Interviewer: The target is a DUF4265 domain-containing protein from Actinomycetes.

Target sequence: MSVRYLYTTLNSGRVIADTDTFLSEGKQQWPDCRTISVASADREVDVEILTPPDGASTIISHFRDGRLISVGGADFEEAADIAVWVRSLNPDPNLMLWFTTNSFDGHTVLTPGITAQEVIDQWVDHREHDPFVEYPEYLS

Starting minibinder: PDDVIKTLKWAISMFEKGTPASIAYAKFLYEILKKVVRYQMENGEFTEEERKEVLSLMKQVEELIAQS

Folding the sequences together gives this model.
């Protein structure tokens, strides 16, 4: 059973990237990728990028509201590399962006210029730390 | 799919705890989870039993949100 990694804004009214930005930047980052577009407006994900790593494919899914990206088929280190790319999509220093999982067992705050090693090293384990007690500004 | 079921149950438990902070946390968590669950359903990632359980849990959370 693989982990699904999530990259989400906490700011109301801000986005990670619109559809066109996600797609164009993704093609620049992974020139050999395949893309899948979903035309129906009632679907949550509108574009996926399939990256060609050695071995299994990684699938990066853009949610149409621009506020959530998910990654399947990656391990933690690969997901951290992707987190660096995701943070680069919006340079606004006021964007509150979390790297987490669909089990919500931890997070890293993705600050501008964060490195992959910092993403890994700054991971907060939610089983030991309640993020909303320790970081009350997330609720506002 | 097992992870989202556990996370939905965790969200319900935070409503049951009933403090303003735990309710706010459960609401935030649910906003993320409902997008992920809908995507997973769109892609057929749940068995029939998992789908039924997930829909039931989501209905419970929606009712708790409405009461809060």
């Amino acid at each position: 059973m693989s982990v699904r990694y999530l990259y989400t804004t906490l700011n109301s009214g801000r986005v990670i990237a619109d559809t066109d930005t996600f797609l164009s930047e993704g093609k620049q980052q992974w020139p050999d990728c395949r893309t899948i577009s979903v035309a129906s407006a009632d679907r949550e994900v509108d574009v996926e990028i399939l990256t060609p790593p050695d071995g299994a494919s990684t699938i990066i899914s853009h949610f149409r509201d621009g506020r959530l990206i998910s990654v399947g088929g990656a391990d933690f280190e690969e997901a951290a590399d992707i987190a660096v790319w995701v943070r680069s999509l919006n340079p606004d220093p006021n964007l509150m962006l979390w790297f987490t999982t669909n089990s919500f067992d931890g997070h890293t705050v993705l600050t501008p210029g964060i490195t992959a090693q910092e993403v890994i090293d700054q991971w907060v384990d939610h089983r030991e730390h309640d993020p909303f007690v320790e970081y009350p500004e997330y609720l506002s | 799919p097992d992870d989202v079921i556990k996370t939905l149950k965790w969200a319900i438990s935070m409503f049951e705890k009933g403090t303003p902070a735990s309710i706010a946390y459960a609401k935030f968590l649910y906003e993320i989870l409902k997008k992920v669950v809908r995507y997973q359903m769109e892609n057929g990632e749940f068995t029939e039993e998992e789908r039924k359980e997930v829909l039931s849990l989501m209905k419970q959370v929606e009712e708790l949100i409405a009461q809060s």

Designer: Every structure and binding verdict here comes from prediction, not measurement.

Interviewer: Is binding preserved, improved or reduced following D2H?

Designer: Preserved, by prediction. Neither aspartate nor histidine holds a steady target contact from this loop position. The starting design remains the incumbent, our best so far.

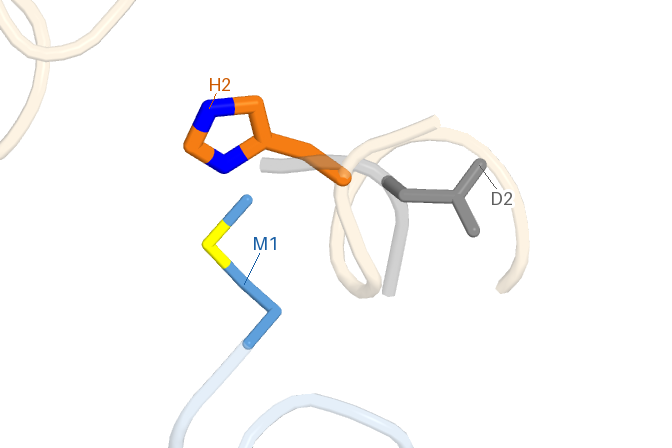
D2H is shown with target Met1, with the old side chain gray, the new one orange and the target blue. These views use one predicted model apiece and draw its polar contacts as dashes; the text goes by what most predictions agree on, which may be fewer bonds.

Interviewer: Does K35L/R38N reduce affinity?

Designer: Yes, predicted affinity falls sharply. In the binder's second helix, Lys35 and Arg38 form salt bridges with target Asp65 and Glu44. Removing both positive charges probably hurts, though the variant's placement is too uncertain to describe new contacts.

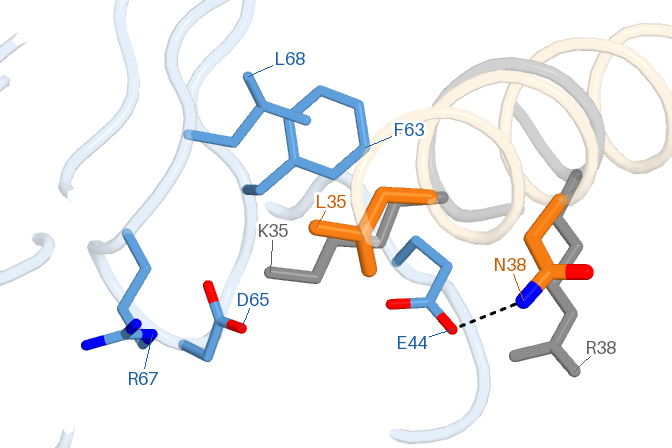
K35L/R38N is shown with target Glu44, Phe63, Asp65 and Leu68.

Interviewer: Would T7G disrupt binding?

Designer: No, modelled binding looks undisturbed. The first helix loses Thr7's hydrogen bonds to the backbone of target Asn102 and Ser103, and glycine only grazes them. Packing shifts elsewhere, perhaps compensating. The incumbent stays.

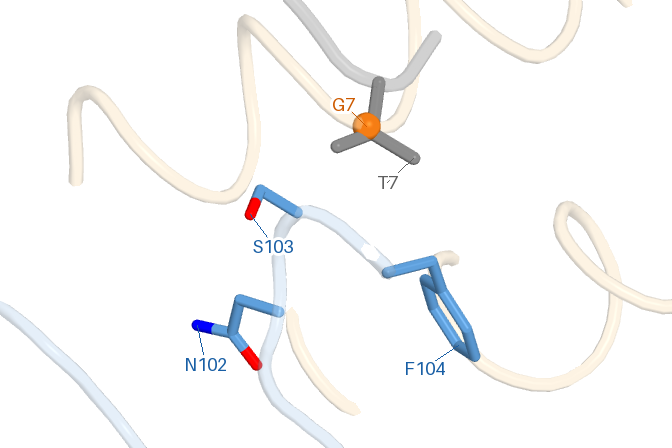
T7G is shown with target Asn102, Ser103 and Phe104.

Interviewer: Does D3P make the binder stick better?

Designer: Yes, predicted binding improves, making this the incumbent. Proline rests against target Asn102 and Ser103 just as aspartate does, so those contacts don't explain the gain. It may steady the start of the first helix, where proline is often comfortable.

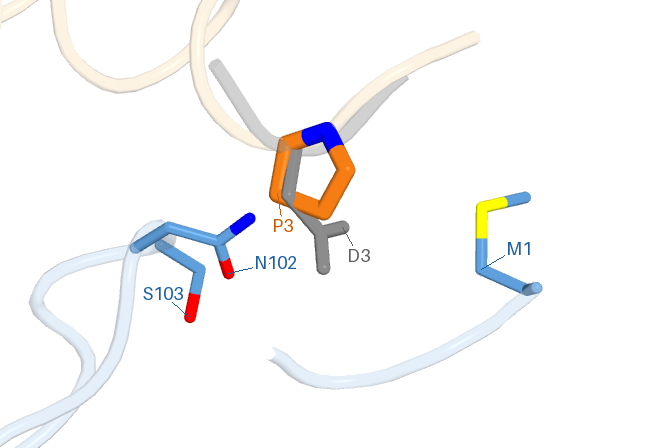
D3P is shown with target Met1, Asn102 and Ser103.

Interviewer: Is P3E/Y39S a gain-of-affinity pair?

Designer: No, computed affinity drops steeply. Glutamate replaces the rigid proline and loses target Asn102. In the second helix, Tyr39 touches target Arg4, Val45 and Phe63 and hydrogen-bonds to Glu48 and Ser61, while serine keeps only Phe63. This round cannot apportion the blame.

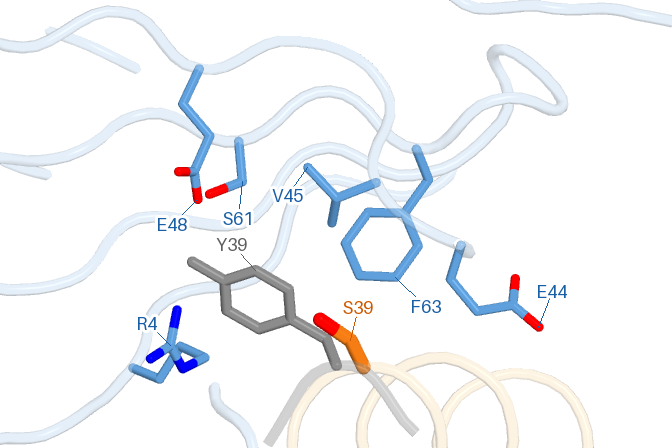
Y39S is shown with target Arg4, Val45, Glu48, Ser61 and Phe63.

Interviewer: How does binding fare following T7R/K35I?

Designer: It is greatly reduced in the prediction, and the binder shifts position. Its Arg7 touches target Phe104 but lacks threonine's hydrogen bonds. Its Ile35 meets target Thr8 and Leu68 but cannot pair with Asp65. That lost charge is a plausible contributor.

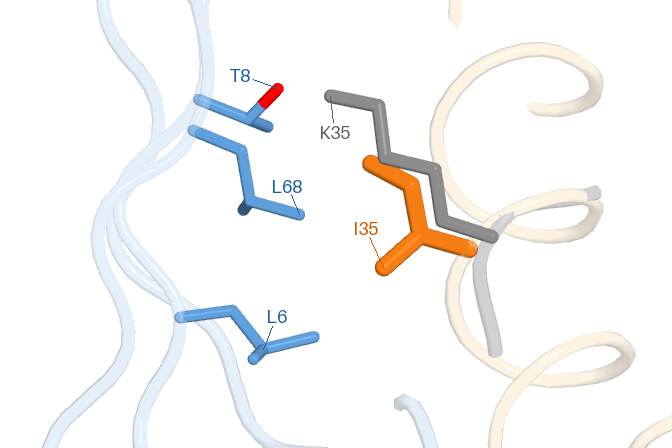
K35I is shown with target Leu6, Thr8 and Leu68, with the old binder overlaid on the new pose.

Interviewer: Does F28E/I32M lower affinity?

Designer: Yes, expected affinity falls. In the second helix, Phe28 lies against target Leu10 and Leu139, which glutamate hardly reaches. Binder Met32 keeps target Thr8 and Leu68 and adds Leu6. A charge probably suits this greasy patch poorly, though neither change is isolated.

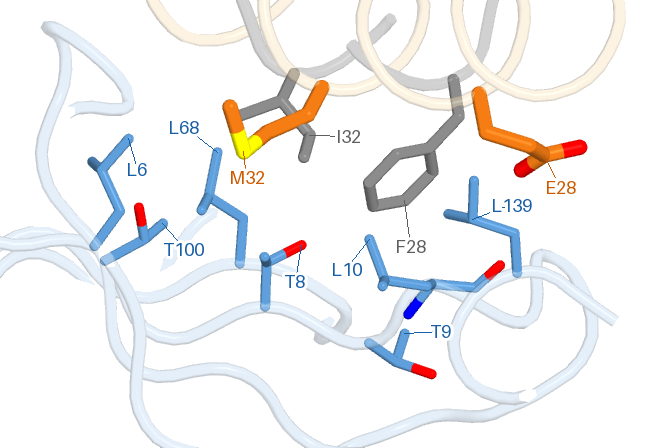
F28E/I32M is shown with target Leu6, Thr8, Leu10, Leu68 and Leu139.

Interviewer: Would M14L/E45R disrupt binding?

Designer: Yes, modelled binding weakens. The first helix's Met14 touches target Phe132, whereas leucine here has no stable partner. In a binder loop, Glu45's salt bridge to target Arg4 gives way to two neighbouring positive charges, which likely repel.

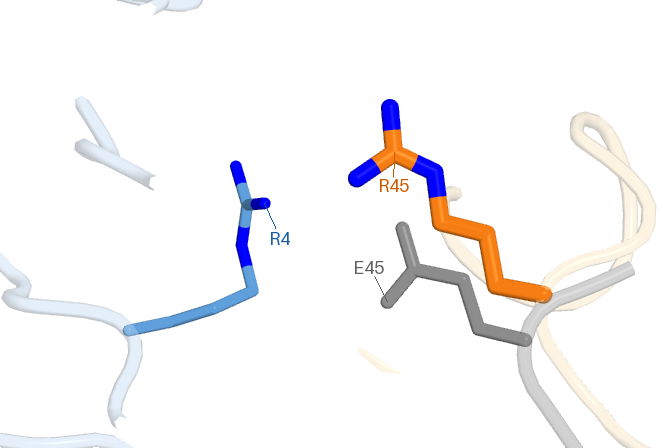
E45R is shown with target Arg4.

Interviewer: Does V4T/A21V give a tighter hold?

Designer: No, predicted binding stays roughly level. Binder Thr4 hydrogen-bonds to target Asn102, where valine simply rests, and Val21 in the second helix reaches target Phe132 better than alanine does. These contacts bring no evident net benefit, so the incumbent stands.

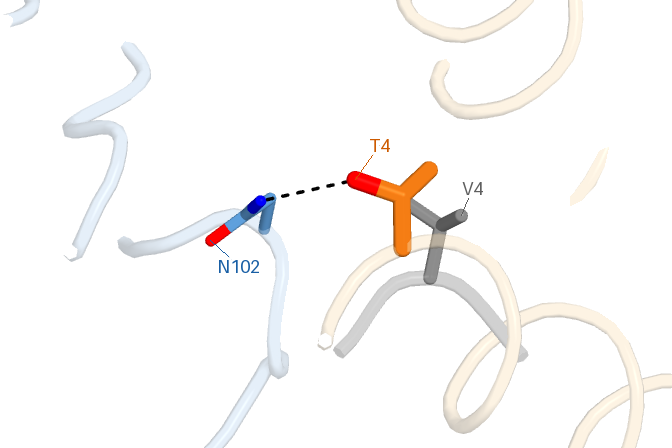
V4T is shown with target Asn102.

Interviewer: Does M14L/I32V bring a gain in affinity?

Designer: Yes, computed affinity improves, and both changes join D3P in the incumbent. Binder Leu14 keeps target Phe132 this time. Val32 retains target Thr8 and Leu68 and adds Phe104, while binder Phe28 gains target Trp98. The smaller valine may let the helices settle better, but the credit belongs to the pair.

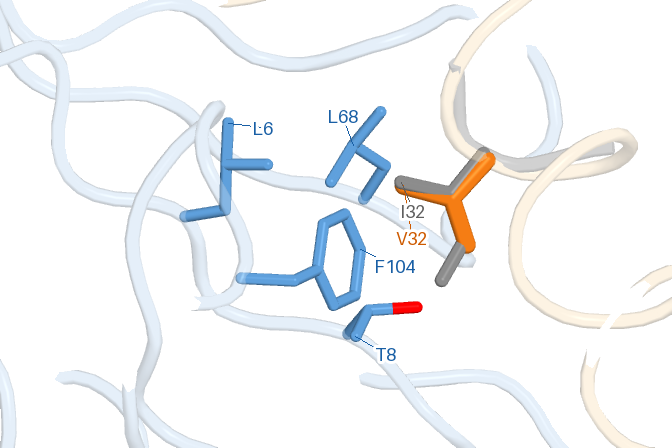
I32V is shown with target Leu6, Thr8, Leu68 and Phe104.

Interviewer: Is binding kept, strengthened or weakened by F28T/R38N?

Designer: Severely weakened, the prediction says. Binder Phe28 spans target Thr8, Leu10, Trp98, Phe104 and Leu139, a surface that threonine only skims. Binder Asn38 hydrogen-bonds to target Glu44 but forfeits the salt bridge. Both losses could matter.

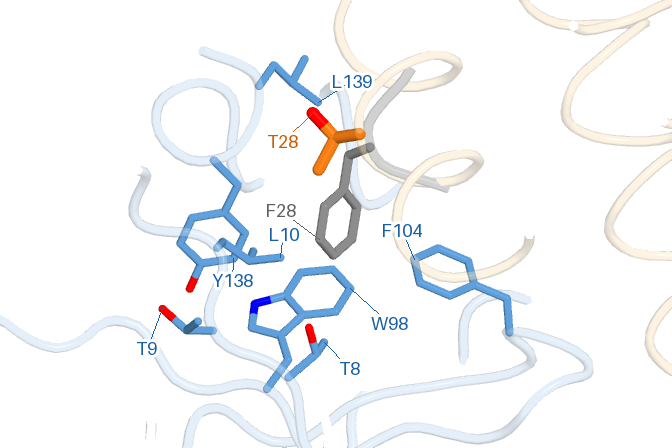
F28T is shown with target Leu10, Trp98, Phe104 and Leu139.

Interviewer: Does T7G/L29M reduce affinity?

Designer: No, it raises predicted affinity, and the incumbent takes both changes. Gly7 again gives up threonine's hydrogen bonds, while Met29 in the second helix touches target Phe104, as leucine does. Binder Asp2 and Leu33 gain target Asn102, and binder Trp10 gains target His126, though Pro3 loses its contacts. Since T7G alone is neutral in the starting design, methionine or the combination may be responsible.

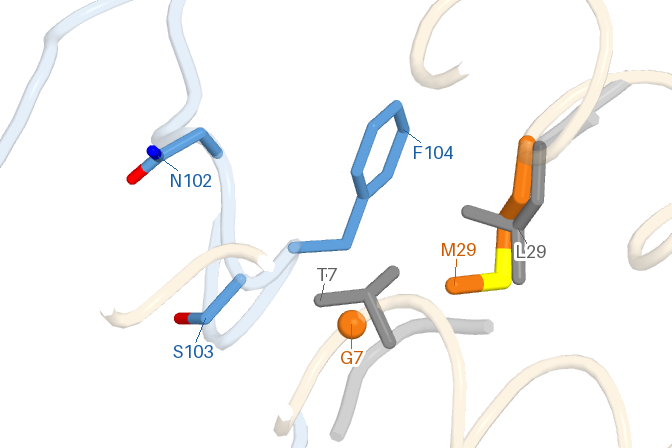
T7G/L29M is shown with target Asn102, Ser103 and Phe104.

Interviewer: Would Y39S alone disrupt binding?

Designer: No, modelled binding looks intact, although serine again keeps only target Phe63 and loses both hydrogen bonds. The contacts don't explain this tolerance. It hints that the P3E/Y39S penalty involves losing proline, though the background differs. The incumbent keeps tyrosine.

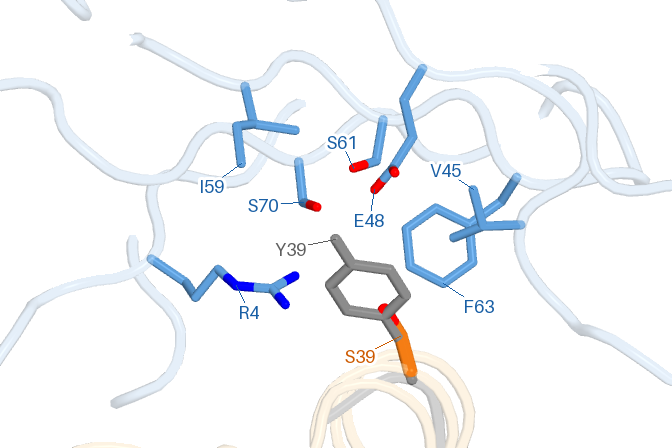
Y39S is shown with target Glu48, Ser61 and Phe63.

Interviewer: Does W10R help the binder stick?

Designer: No, expected binding stays about where it is. In the first helix, Trp10 lies against target Phe104, His126 and Pro131. Arginine instead meets target Asp105 and hydrogen-bonds to the backbone of Ser103 and Phe104, apparently an even trade. The change is not kept.

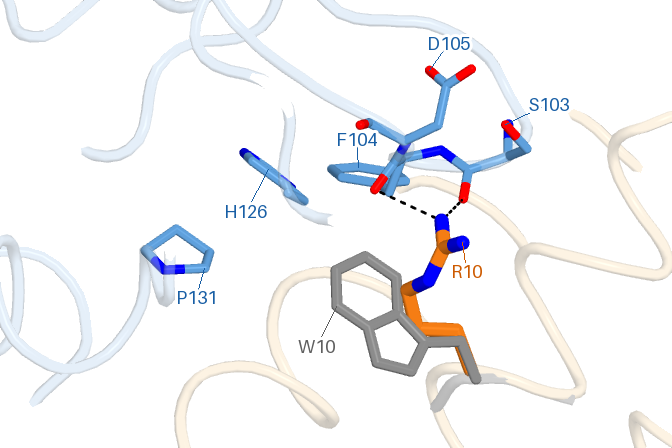
W10R is shown with target Ser103, Phe104, Asp105, His126 and Pro131.

Interviewer: Is M29F/R38H a gain-of-affinity combination?

Designer: No, computed affinity declines. Binder Phe29 still touches target Phe104, but binder Phe28 loses that contact, possibly through crowding. Binder His38, likely uncharged, offers target Glu44 a hydrogen bond in place of a salt bridge. Either change could be costly.

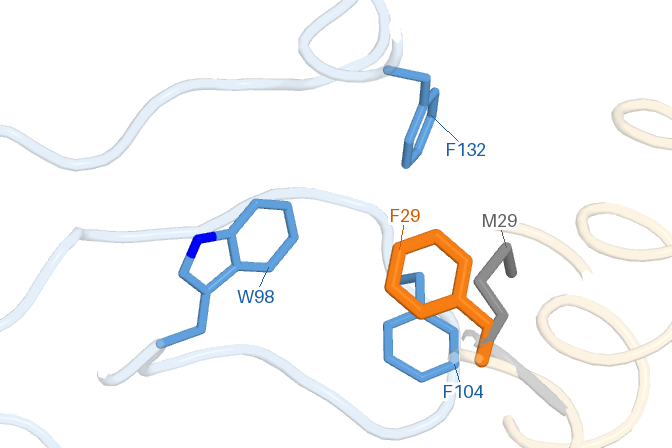
M29F is shown with target Trp98, Phe104 and Phe132.

Interviewer: Is binding preserved, improved or reduced with A21G/Y25F?

Designer: Preserved, by prediction, so the incumbent holds. In the second helix, Phe25 keeps tyrosine's contacts with target Trp98, Pro131, Phe132 and Leu139, suggesting the hydroxyl is dispensable. Gly21 loses most of alanine's contact with target Phe132.

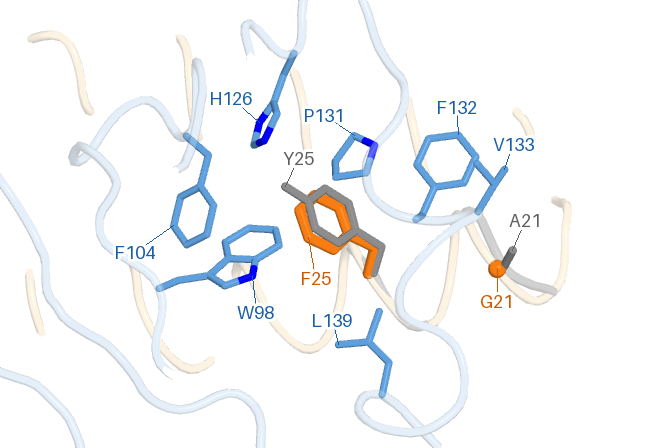
A21G/Y25F is shown with target Trp98, Pro131, Phe132 and Leu139.

Interviewer: Which design ranks best overall?

Designer: The one carrying D3P/T7G/M14L/L29M/I32V. It is predicted to bind far better than the start, with a confidently modelled interface.

Its sequence: PDPVIKGLKWAISLFEKGTPASIAYAKFMYEVLKKVVRYQMENGEFTEEERKEVLSLMKQVEELIAQS

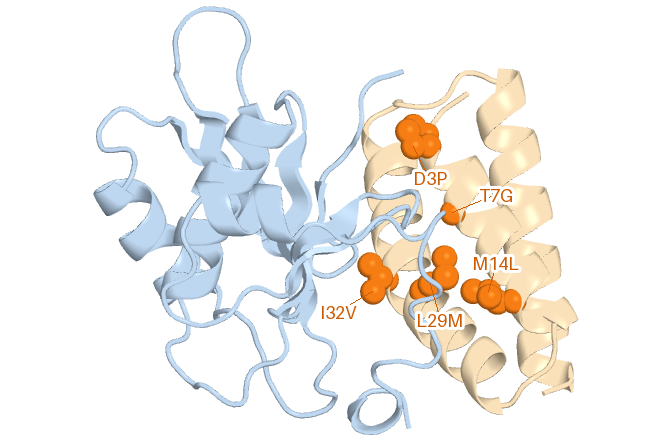
The final complex shows the target in pale blue and the binder in pale orange, with side chains that differ from the start as orange spheres.

Interviewer: What does this target want from a binder?

Designer: The predictions favor a hydrophobic centre flanked by matching charges. On the binder, that means aromatic rings at 25 and 28 facing the target surface around Leu10, Phe132 and Leu139. Methionine at 29 and valine at 32 sit well against target Phe104, as does leucine at 14 against target Phe132, though each arrives in a paired change. Proline at 3 helps on its own.

Around that centre, the predictions favor binder Lys35, Arg38 and Glu45 opposite target Asp65, Glu44 and Arg4, respectively. They disfavor removing or reversing those charges, or making binder position 28 small or acidic, although that evidence also comes from pairs. Binder positions 7, 10 and 39 each tolerate a very different side chain, so a well-connected residue is not necessarily an essential one.